# A nanobody against a bacterial DNA methyltransferase

A tryptophan on a helix near the amino terminus was the landmark of this site, its broad ring set among polar and hydrophobic neighbours. It belonged to our target, a bacterial methylated-DNA--[protein]-cysteine S-methyltransferase. All structures and binding outcomes here were computed, and none was measured.

Target: MNNQEKIWQIVYQIPKGKVASYGQIATLADLPGYARYVGYTMKSLPSDTKLPWHRVVNSQGKISLPRGSVQYQTQKLELEKEGIIFVNEKFSMPKFQWHAS

Starting nanobody: EVQLLESGGGEVQPGGSLRLSCAASGFTFSDYFMSWYRQAPGKQREWVSVINSRGTTIYAESVKGRFTISRDNAKNTLYLQMSSLRAEDTAVYYCAKFDPSPGPRSGDPGFYWGQGTLVTVKP

Predicted complex (target, then binder):
Amino acid sequence: MNNQEKIWQIVYQIPKGKVASYGQIATLADLPGYARYVGYTMKSLPSDTKLPWHRVVNSQGKISLPRGSVQYQTQKLELEKEGIIFVNEKFSMPKFQWHAS
Amino acid sequence: EVQLLESGGGEVQPGGSLRLSCAASGFTFSDYFMSWYRQAPGKQREWVSVINSRGTTIYAESVKGRFTISRDNAKNTLYLQMSSLRAEDTAVYYCAKFDPSPGPRSGDPGFYWGQGTLVTVKP
Repeated sequence: MNNQEKIWQIVYQIPKGKVASYGQIATLADLPGYARYVGYTMKSLPSDTKLPWHRVVNSQGKISLPRGSVQYQTQKLELEKEGIIFVNEKFSMPKFQWHAS
Repeated sequence: EVQLLESGGGEVQPGGSLRLSCAASGFTFSDYFMSWYRQAPGKQREWVSVINSRGTTIYAESVKGRFTISRDNAKNTLYLQMSSLRAEDTAVYYCAKFDPSPGPRSGDPGFYWGQGTLVTVKP
């Protein structure tokens, strides 16, 4: 498998109502240190993707996209539909992070 | 051709243990992430665990601390050691190899599946 496919496999497995950080996905995909490449891979997805990219967030419990952007609002809405609770544009990583080892 | 053959299922009392095996052939086993899924009667197939090429493991919350996924690349075999079994663990367990061919437009990523092995935890 190439590096994008390794990342896709991990992202497909993030449960509904849970999130994973870019660094967490990189480590699980056997690409330690590749957090920026995980971000690139999410940005490279086709517009009609079925990959649950909205579940990929930064380690601070925030959406990494600009707050004024349509993409930010889309990701926030999708996470809220799954039960993620935002307070001041942040959510609890201890509560919502996928606890993979 | 890809072949996955699960074994080791059976009936067990609550709190018991079982070890599932999956014999793999038709691909370079050590190059692929391998997964276990399960399907209880009347329910959708659900992810249980995955192991990457280097042996890093991830578990569903419902099984973490009770199940251990492992692999033996020399024997082309995937394992699931199950302990502290509960009635809700009753299911057909499937070995799965990820198939990236459908790409990110597929809502159901293509996996090759074995035939499954039945685990029944009796009351």

Residues were numbered sequentially along each chain, without an antibody scheme. At the outset, the binder's CDR1 lay against the target's first helix, CDR2 met target Leu28 and Asp30, and CDR3 reached from that tryptophan, Trp8, to the loop around target Pro46. Each variant was built on the best design so far, which we will call the reference.

## 1. Pro100 to Lys, Arg105 to Trp

With Pro100 to Lys and Arg105 to Trp, the target was predicted to find the nanobody an essentially unchanged partner. Lys100 only grazed target Glu5, where proline had packed. Trp105 still rested on target Pro46 but lost the salt bridge to Asp48. A new backbone hydrogen bond from binder Tyr59 to target Ala100 may have compensated. The reference stayed.

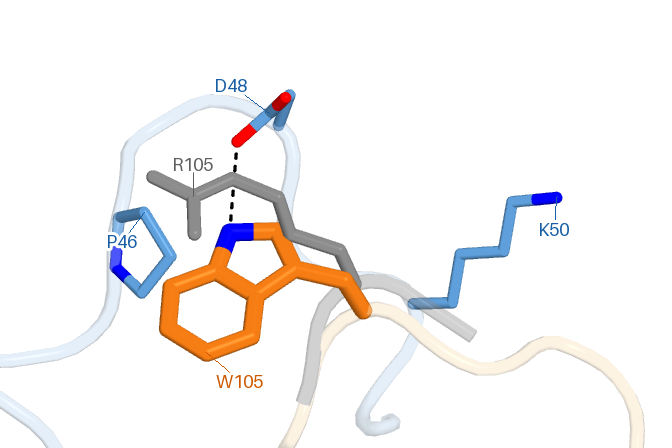
Arg105 to Trp beside target Pro46, Asp48 and Lys50, with the old side chain gray, the new one orange and target residues blue. Throughout, dashed lines are the polar contacts of just the one model drawn; the text counts only contacts that most of the models share.

## 2. Phe33 to Arg, Arg54 to Leu

For Phe33 to Arg with Arg54 to Leu, the model returned greatly impaired binding. Phe33 had nestled among target Lys6, Gln9, Ile10 and Ala29, while Arg54 had paired with target Asp30. Neither replacement could be placed reliably. Putting charge into a partly hydrophobic patch or removing the salt bridge could each have hurt, and both substitutions were dropped.

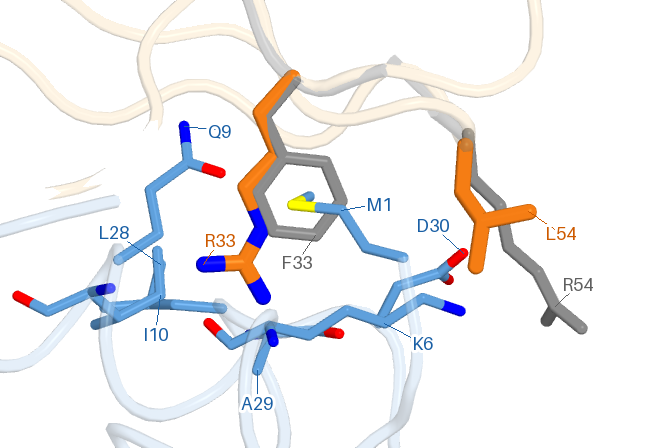
Phe33 to Arg and Arg54 to Leu, laid onto the earlier design's pose, near target Lys6, Ile10, Ala29 and Asp30.

## 3. Asn52 to Tyr, Tyr59 to Val, Gly107 to Gln

The computed effect of Asn52 to Tyr, Tyr59 to Val and Gly107 to Gln was strongly unfavorable, so the reference stood. Asn52 had hydrogen-bonded to the backbone of target Leu28, whereas the other two had merely skimmed the target. Tyrosine may have been too bulky at position 52, though the new geometry was too uncertain to tell.

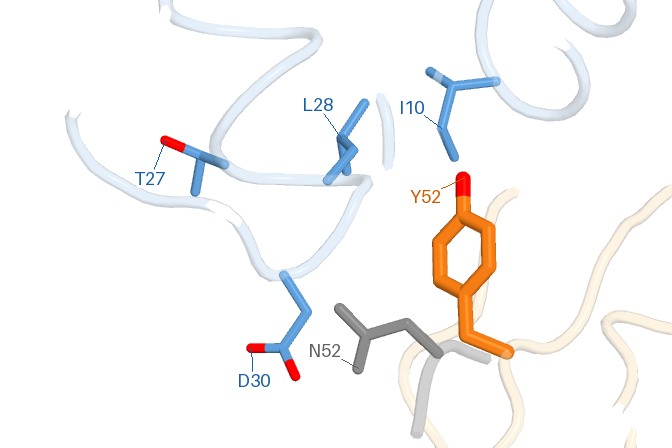
Asn52 to Tyr near target Ile10, Leu28 and Asp30.

## 4. Tyr32 to Phe, Pro109 to Gly

Modelled with the target, the variant carrying Tyr32 to Phe and Pro109 to Gly seemed about as good a binder. Phe32 kept the contact with target Met1, suggesting the hydroxyl was dispensable. Gly109 let go of target Tyr12, which gained a hydrogen bond with the backbone of binder Pro104. Neither substitution was kept.

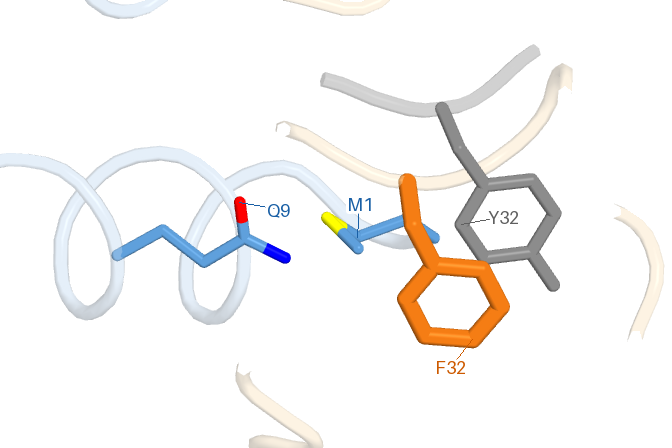
Tyr32 to Phe beside target Met1 and Gln9.

## 5. Thr57 to Ala

Against the reference, Thr57 to Ala won on predicted binding and was carried forward. Threonine had only brushed target Ser101, and alanine made no lasting contact. A backbone hydrogen bond appeared elsewhere, between binder Pro104 and target Leu51, but the local contacts did not explain the gain.

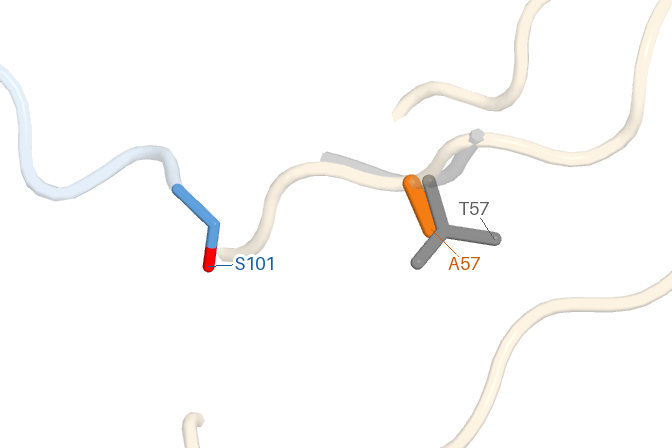
Thr57 to Ala near target Ser101.

## 6. Phe98 to Arg, Gly107 to Leu

The outcome of Phe98 to Arg with Gly107 to Leu was a loss of predicted binding. Phe98 had covered target Met1, Gln9 and Tyr12, of which arginine retained only Gln9. Leu107 leaned on target Lys50, but the backbone bond to target Leu51 vanished. The lost aromatic packing may have gone unrepaid, and the reference remained.

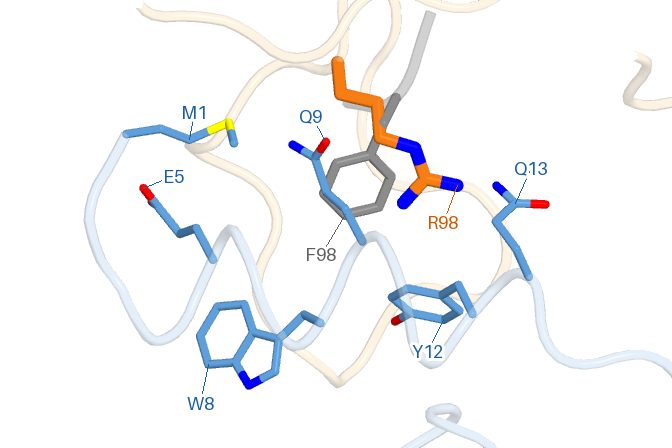
Phe98 to Arg among target Met1, Glu5, Gln9 and Tyr12.

## 7. Tyr32 to Met, Phe33 to Asn

Given Tyr32 to Met and Phe33 to Asn, the target was expected to find the nanobody a looser partner. Both rings had touched target Met1, and Phe33 had also covered the patch around target Ile10 and Ala29. The replacements had no dependable placement, but small, polar asparagine plausibly made a poor stand-in for a phenyl ring. The pair was set aside.

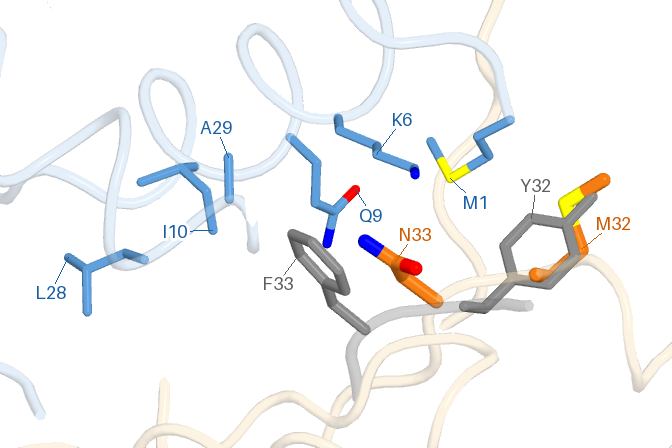
Tyr32 to Met and Phe33 to Asn near target Met1, Lys6, Ile10 and Ala29.

## 8. Asn52 to Thr, Gly107 to Leu

The model reported improved binding for Asn52 to Thr with Gly107 to Leu, making this the reference. Binder position 52 traded its hydrogen bond to target Leu28 for one to Asp30, which also bonded with binder Thr56 and the backbone of Arg54. Leu107 scarcely reached target Lys50, and CDR3 lost backbone bonds to target Tyr12 and Leu51. The donors gathered around the carboxylate offered a plausible explanation, although neither substitution was tested alone.

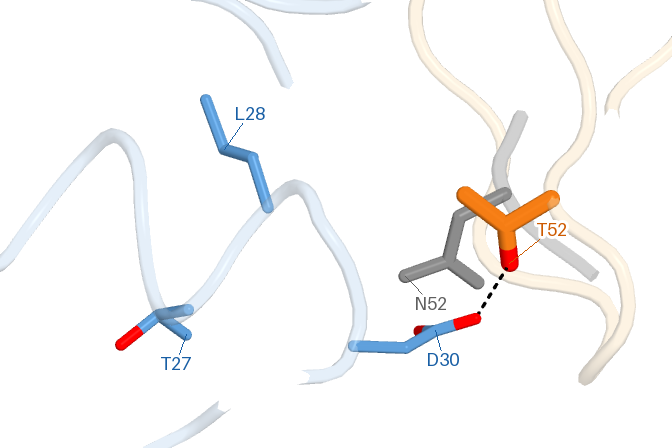
Asn52 to Thr beside target Thr27, Leu28 and Asp30.

## 9. Phe111 to Ile

The predicted effect of Phe111 to Ile was unfavorable for binding, and phenylalanine stayed. Neither side chain touched the target steadily, although binder Lys64 lost its hydrogen bond to the backbone of target Ser101. Direct contacts gave no explanation; perhaps the ring supported the shape of CDR3.

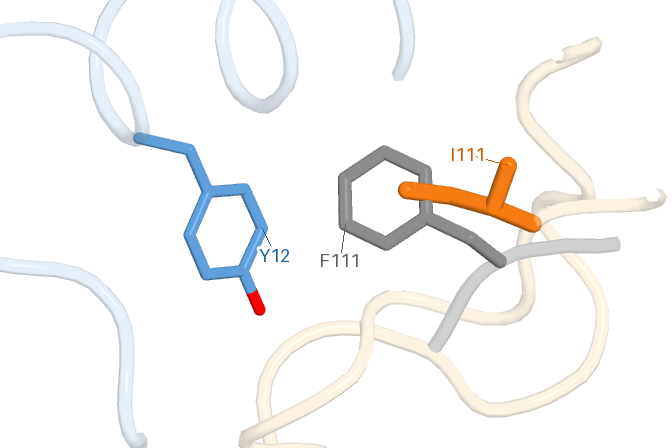
Phe111 to Ile, shown with target Tyr12.

## 10. Phe98 to Arg, Pro102 to Ala, Arg105 to Ser

In the modelled complex, Phe98 to Arg, Pro102 to Ala and Arg105 to Ser gave a seemingly stronger binder, and all three were kept. Phe98 had lain against target Trp8 and Gln9; arginine held on to Trp8 and formed a salt bridge with target Glu5. Ala102 and Ser105 made only glancing contacts, the latter giving up packing against target Pro46. Arg98 had lacked that salt bridge in variant 6, so its value probably depended on the surrounding sequence.

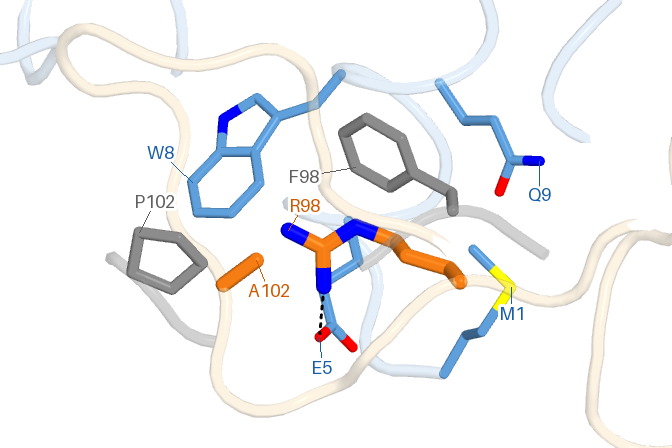
Phe98 to Arg and Pro102 to Ala near target Glu5, Trp8 and Gln9.

## 11. Tyr32 to Val, Leu107 to Trp

Tyr32 to Val with Leu107 to Trp beat the reference on computed binding and replaced it. Val32 largely withdrew from target Met1. Where Leu107 had hardly met the target, tryptophan spread across target Trp8, Gln9 and Tyr12. A broad indole suited this aromatic helix face and probably outweighed the lost contacts, though the two substitutions were not separated.

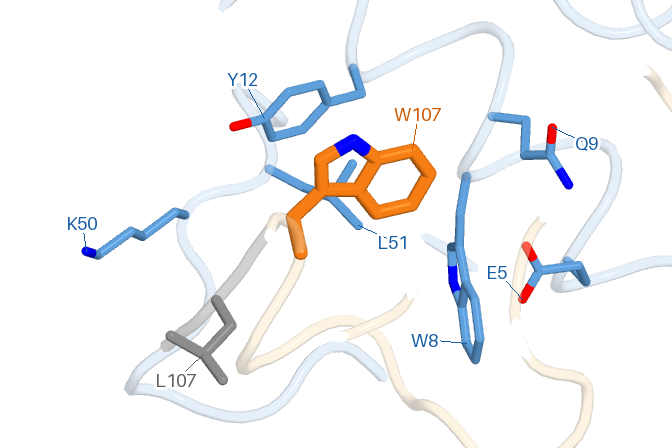
Leu107 to Trp with target Trp8, Gln9, Tyr12 and Lys50.

## 12. Thr52 to His, Pro104 to Leu

With Thr52 to His and Pro104 to Leu, the nanobody was predicted to be a far looser partner, and the reference held. Thr52 had bonded to target Asp30. Pro104 had fitted among target Trp8, Leu45, Pro46 and Leu51, with a backbone hydrogen bond to Thr49. Neither new residue was positioned with confidence, and larger side chains could have disrupted either site.

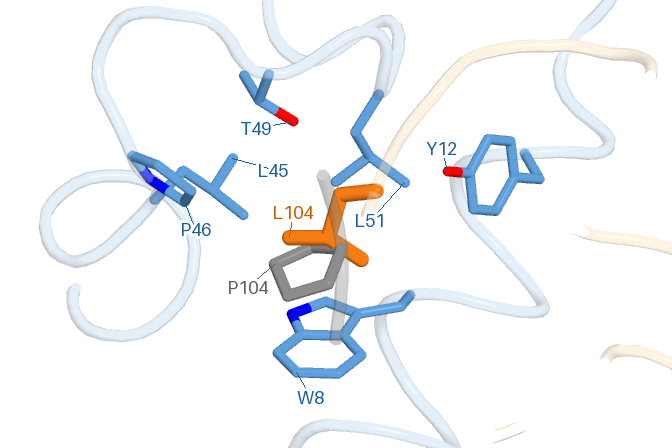
Pro104 to Leu among target Trp8, Leu45, Pro46 and Leu51.

## 13. Ser35 to Lys, Ile58 to Tyr, Tyr59 to Asn

For Ser35 to Lys, Ile58 to Tyr and Tyr59 to Asn, the model indicated severely impaired binding. Tyr58 kept contact with target Ala100 but exchanged Trp98 for Leu28, and Asn59 lost the backbone bond to Ala100. Lys35 brought a charge near target Gln9 and Gln13 with little contact in return. Any of these might have contributed, and none was retained.

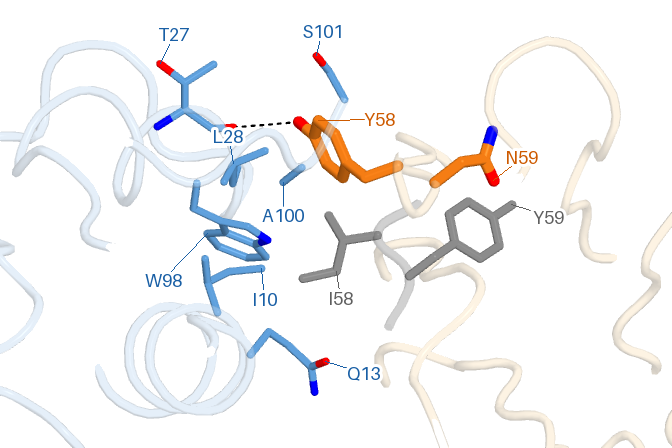
Ile58 to Tyr and Tyr59 to Asn near target Leu28, Trp98 and Ala100.

## 14. Phe33 to Asp, Pro104 to His

The computed effect of Phe33 to Asp with Pro104 to His was highly unfavorable, leaving the reference in place. The original rings had occupied hydrophobic patches around target Ile10 and Leu45, respectively. No trustworthy arrangement emerged for their replacements, but burying a charged or polar group in either patch would likely have been costly.

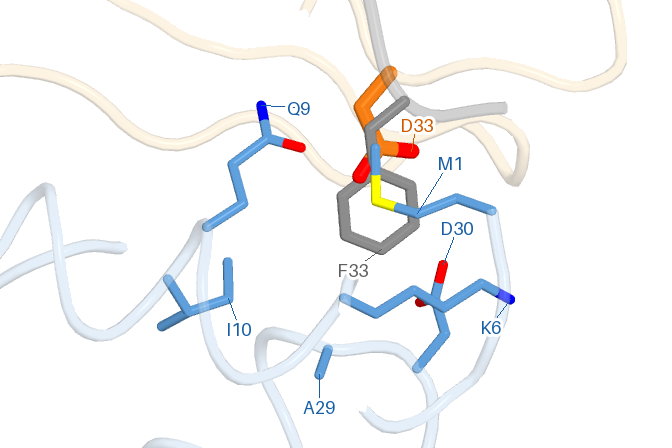
Phe33 to Asp near target Lys6, Ile10, Ala29 and Asp30.

## 15. Thr52 to Leu

Modelled against the target, the Thr52 to Leu variant appeared a much weaker binder and was discarded. Leucine reached target Ile10 but could not hydrogen-bond to Asp30. Binder Arg54 also lost its backbone bond to that aspartate, and binder Phe33 came away from target Ile10 and Ala29. This lone substitution suggested that position 52 needed to be small and polar, consistent with the variants containing tyrosine and histidine there.

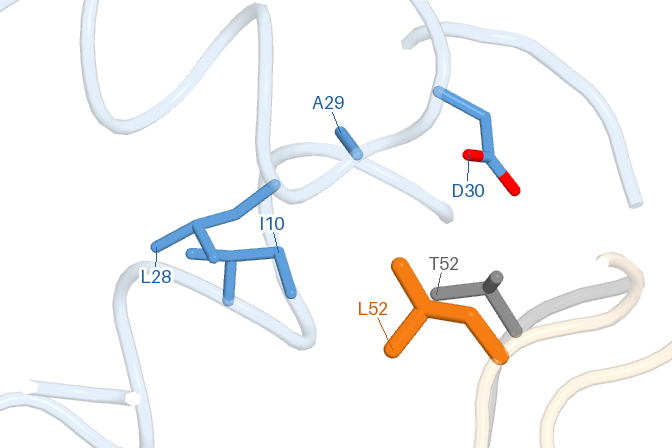
Thr52 to Leu beside target Ile10, Ala29 and Asp30.

## 16. Ser53 to Lys, Ser105 to Arg

The outcome of Ser53 to Lys with Ser105 to Arg was a large loss of predicted binding, and neither was adopted. Arg105 replaced serine's hydrogen bond to target Asp48 with a salt bridge and added contacts with Pro46 and Lys50. Lys53, replacing a serine that had made little contact, placed a positive charge near target Lys6. That repulsion may have outweighed the added contacts.

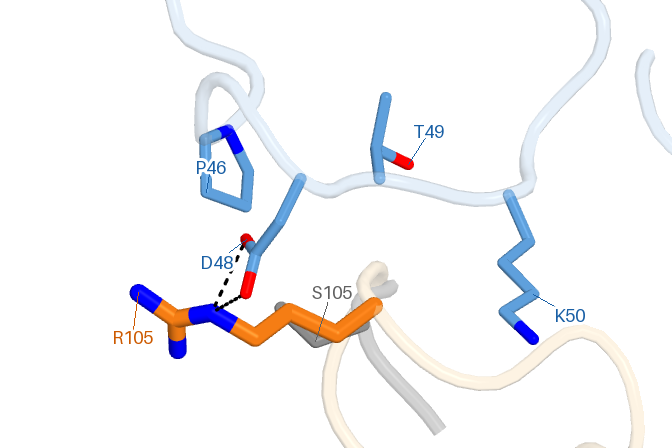
Ser105 to Arg beside target Pro46, Asp48 and Lys50.

## What the predictions favored

Variant 11 was the best overall, with a confidently modelled interface and far better predicted binding than the start. It carried Tyr32 to Val, Asn52 to Thr, Thr57 to Ala, Phe98 to Arg, Pro102 to Ala, Arg105 to Ser and Gly107 to Trp.

Final nanobody: EVQLLESGGGEVQPGGSLRLSCAASGFTFSDVFMSWYRQAPGKQREWVSVITSRGTAIYAESVKGRFTISRDNAKNTLYLQMSSLRAEDTAVYYCAKRDPSAGPSSWDPGFYWGQGTLVTVKP

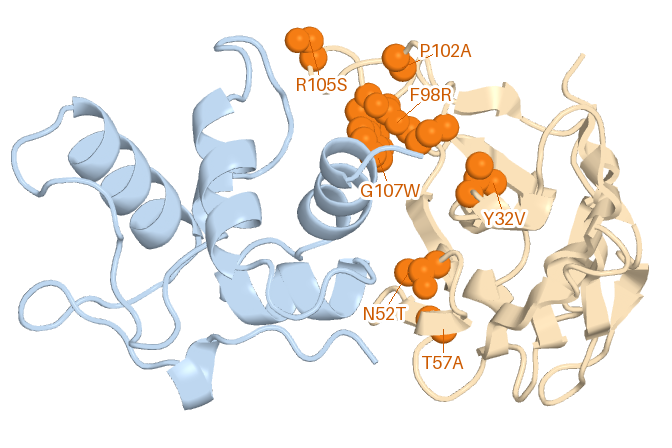
The final complex, with the target pale blue, the binder pale orange and side chains differing from the start as orange spheres.

The predictions favored binder rings on three target patches: Phe33 against Ile10 and Ala29, Pro104 between Trp8 and the Leu45 loop, and Trp107 across Trp8 and Tyr12. They also favored small hydrogen-bond donors at binder positions 52 and 56 around target Asp30, and Arg98 when it could pair with target Glu5. Binder Ile58 and the backbone of Tyr59 held the target's tail, while Ala57 and Phe111 were preferred without steady contact.

The predictions argued against bulk at binder position 52. With less certainty, because these substitutions came in combination, they also argued against polar or charged residues at 33, replacing Pro104, disturbing positions 58 and 59, and placing positive charge beside target Lys6.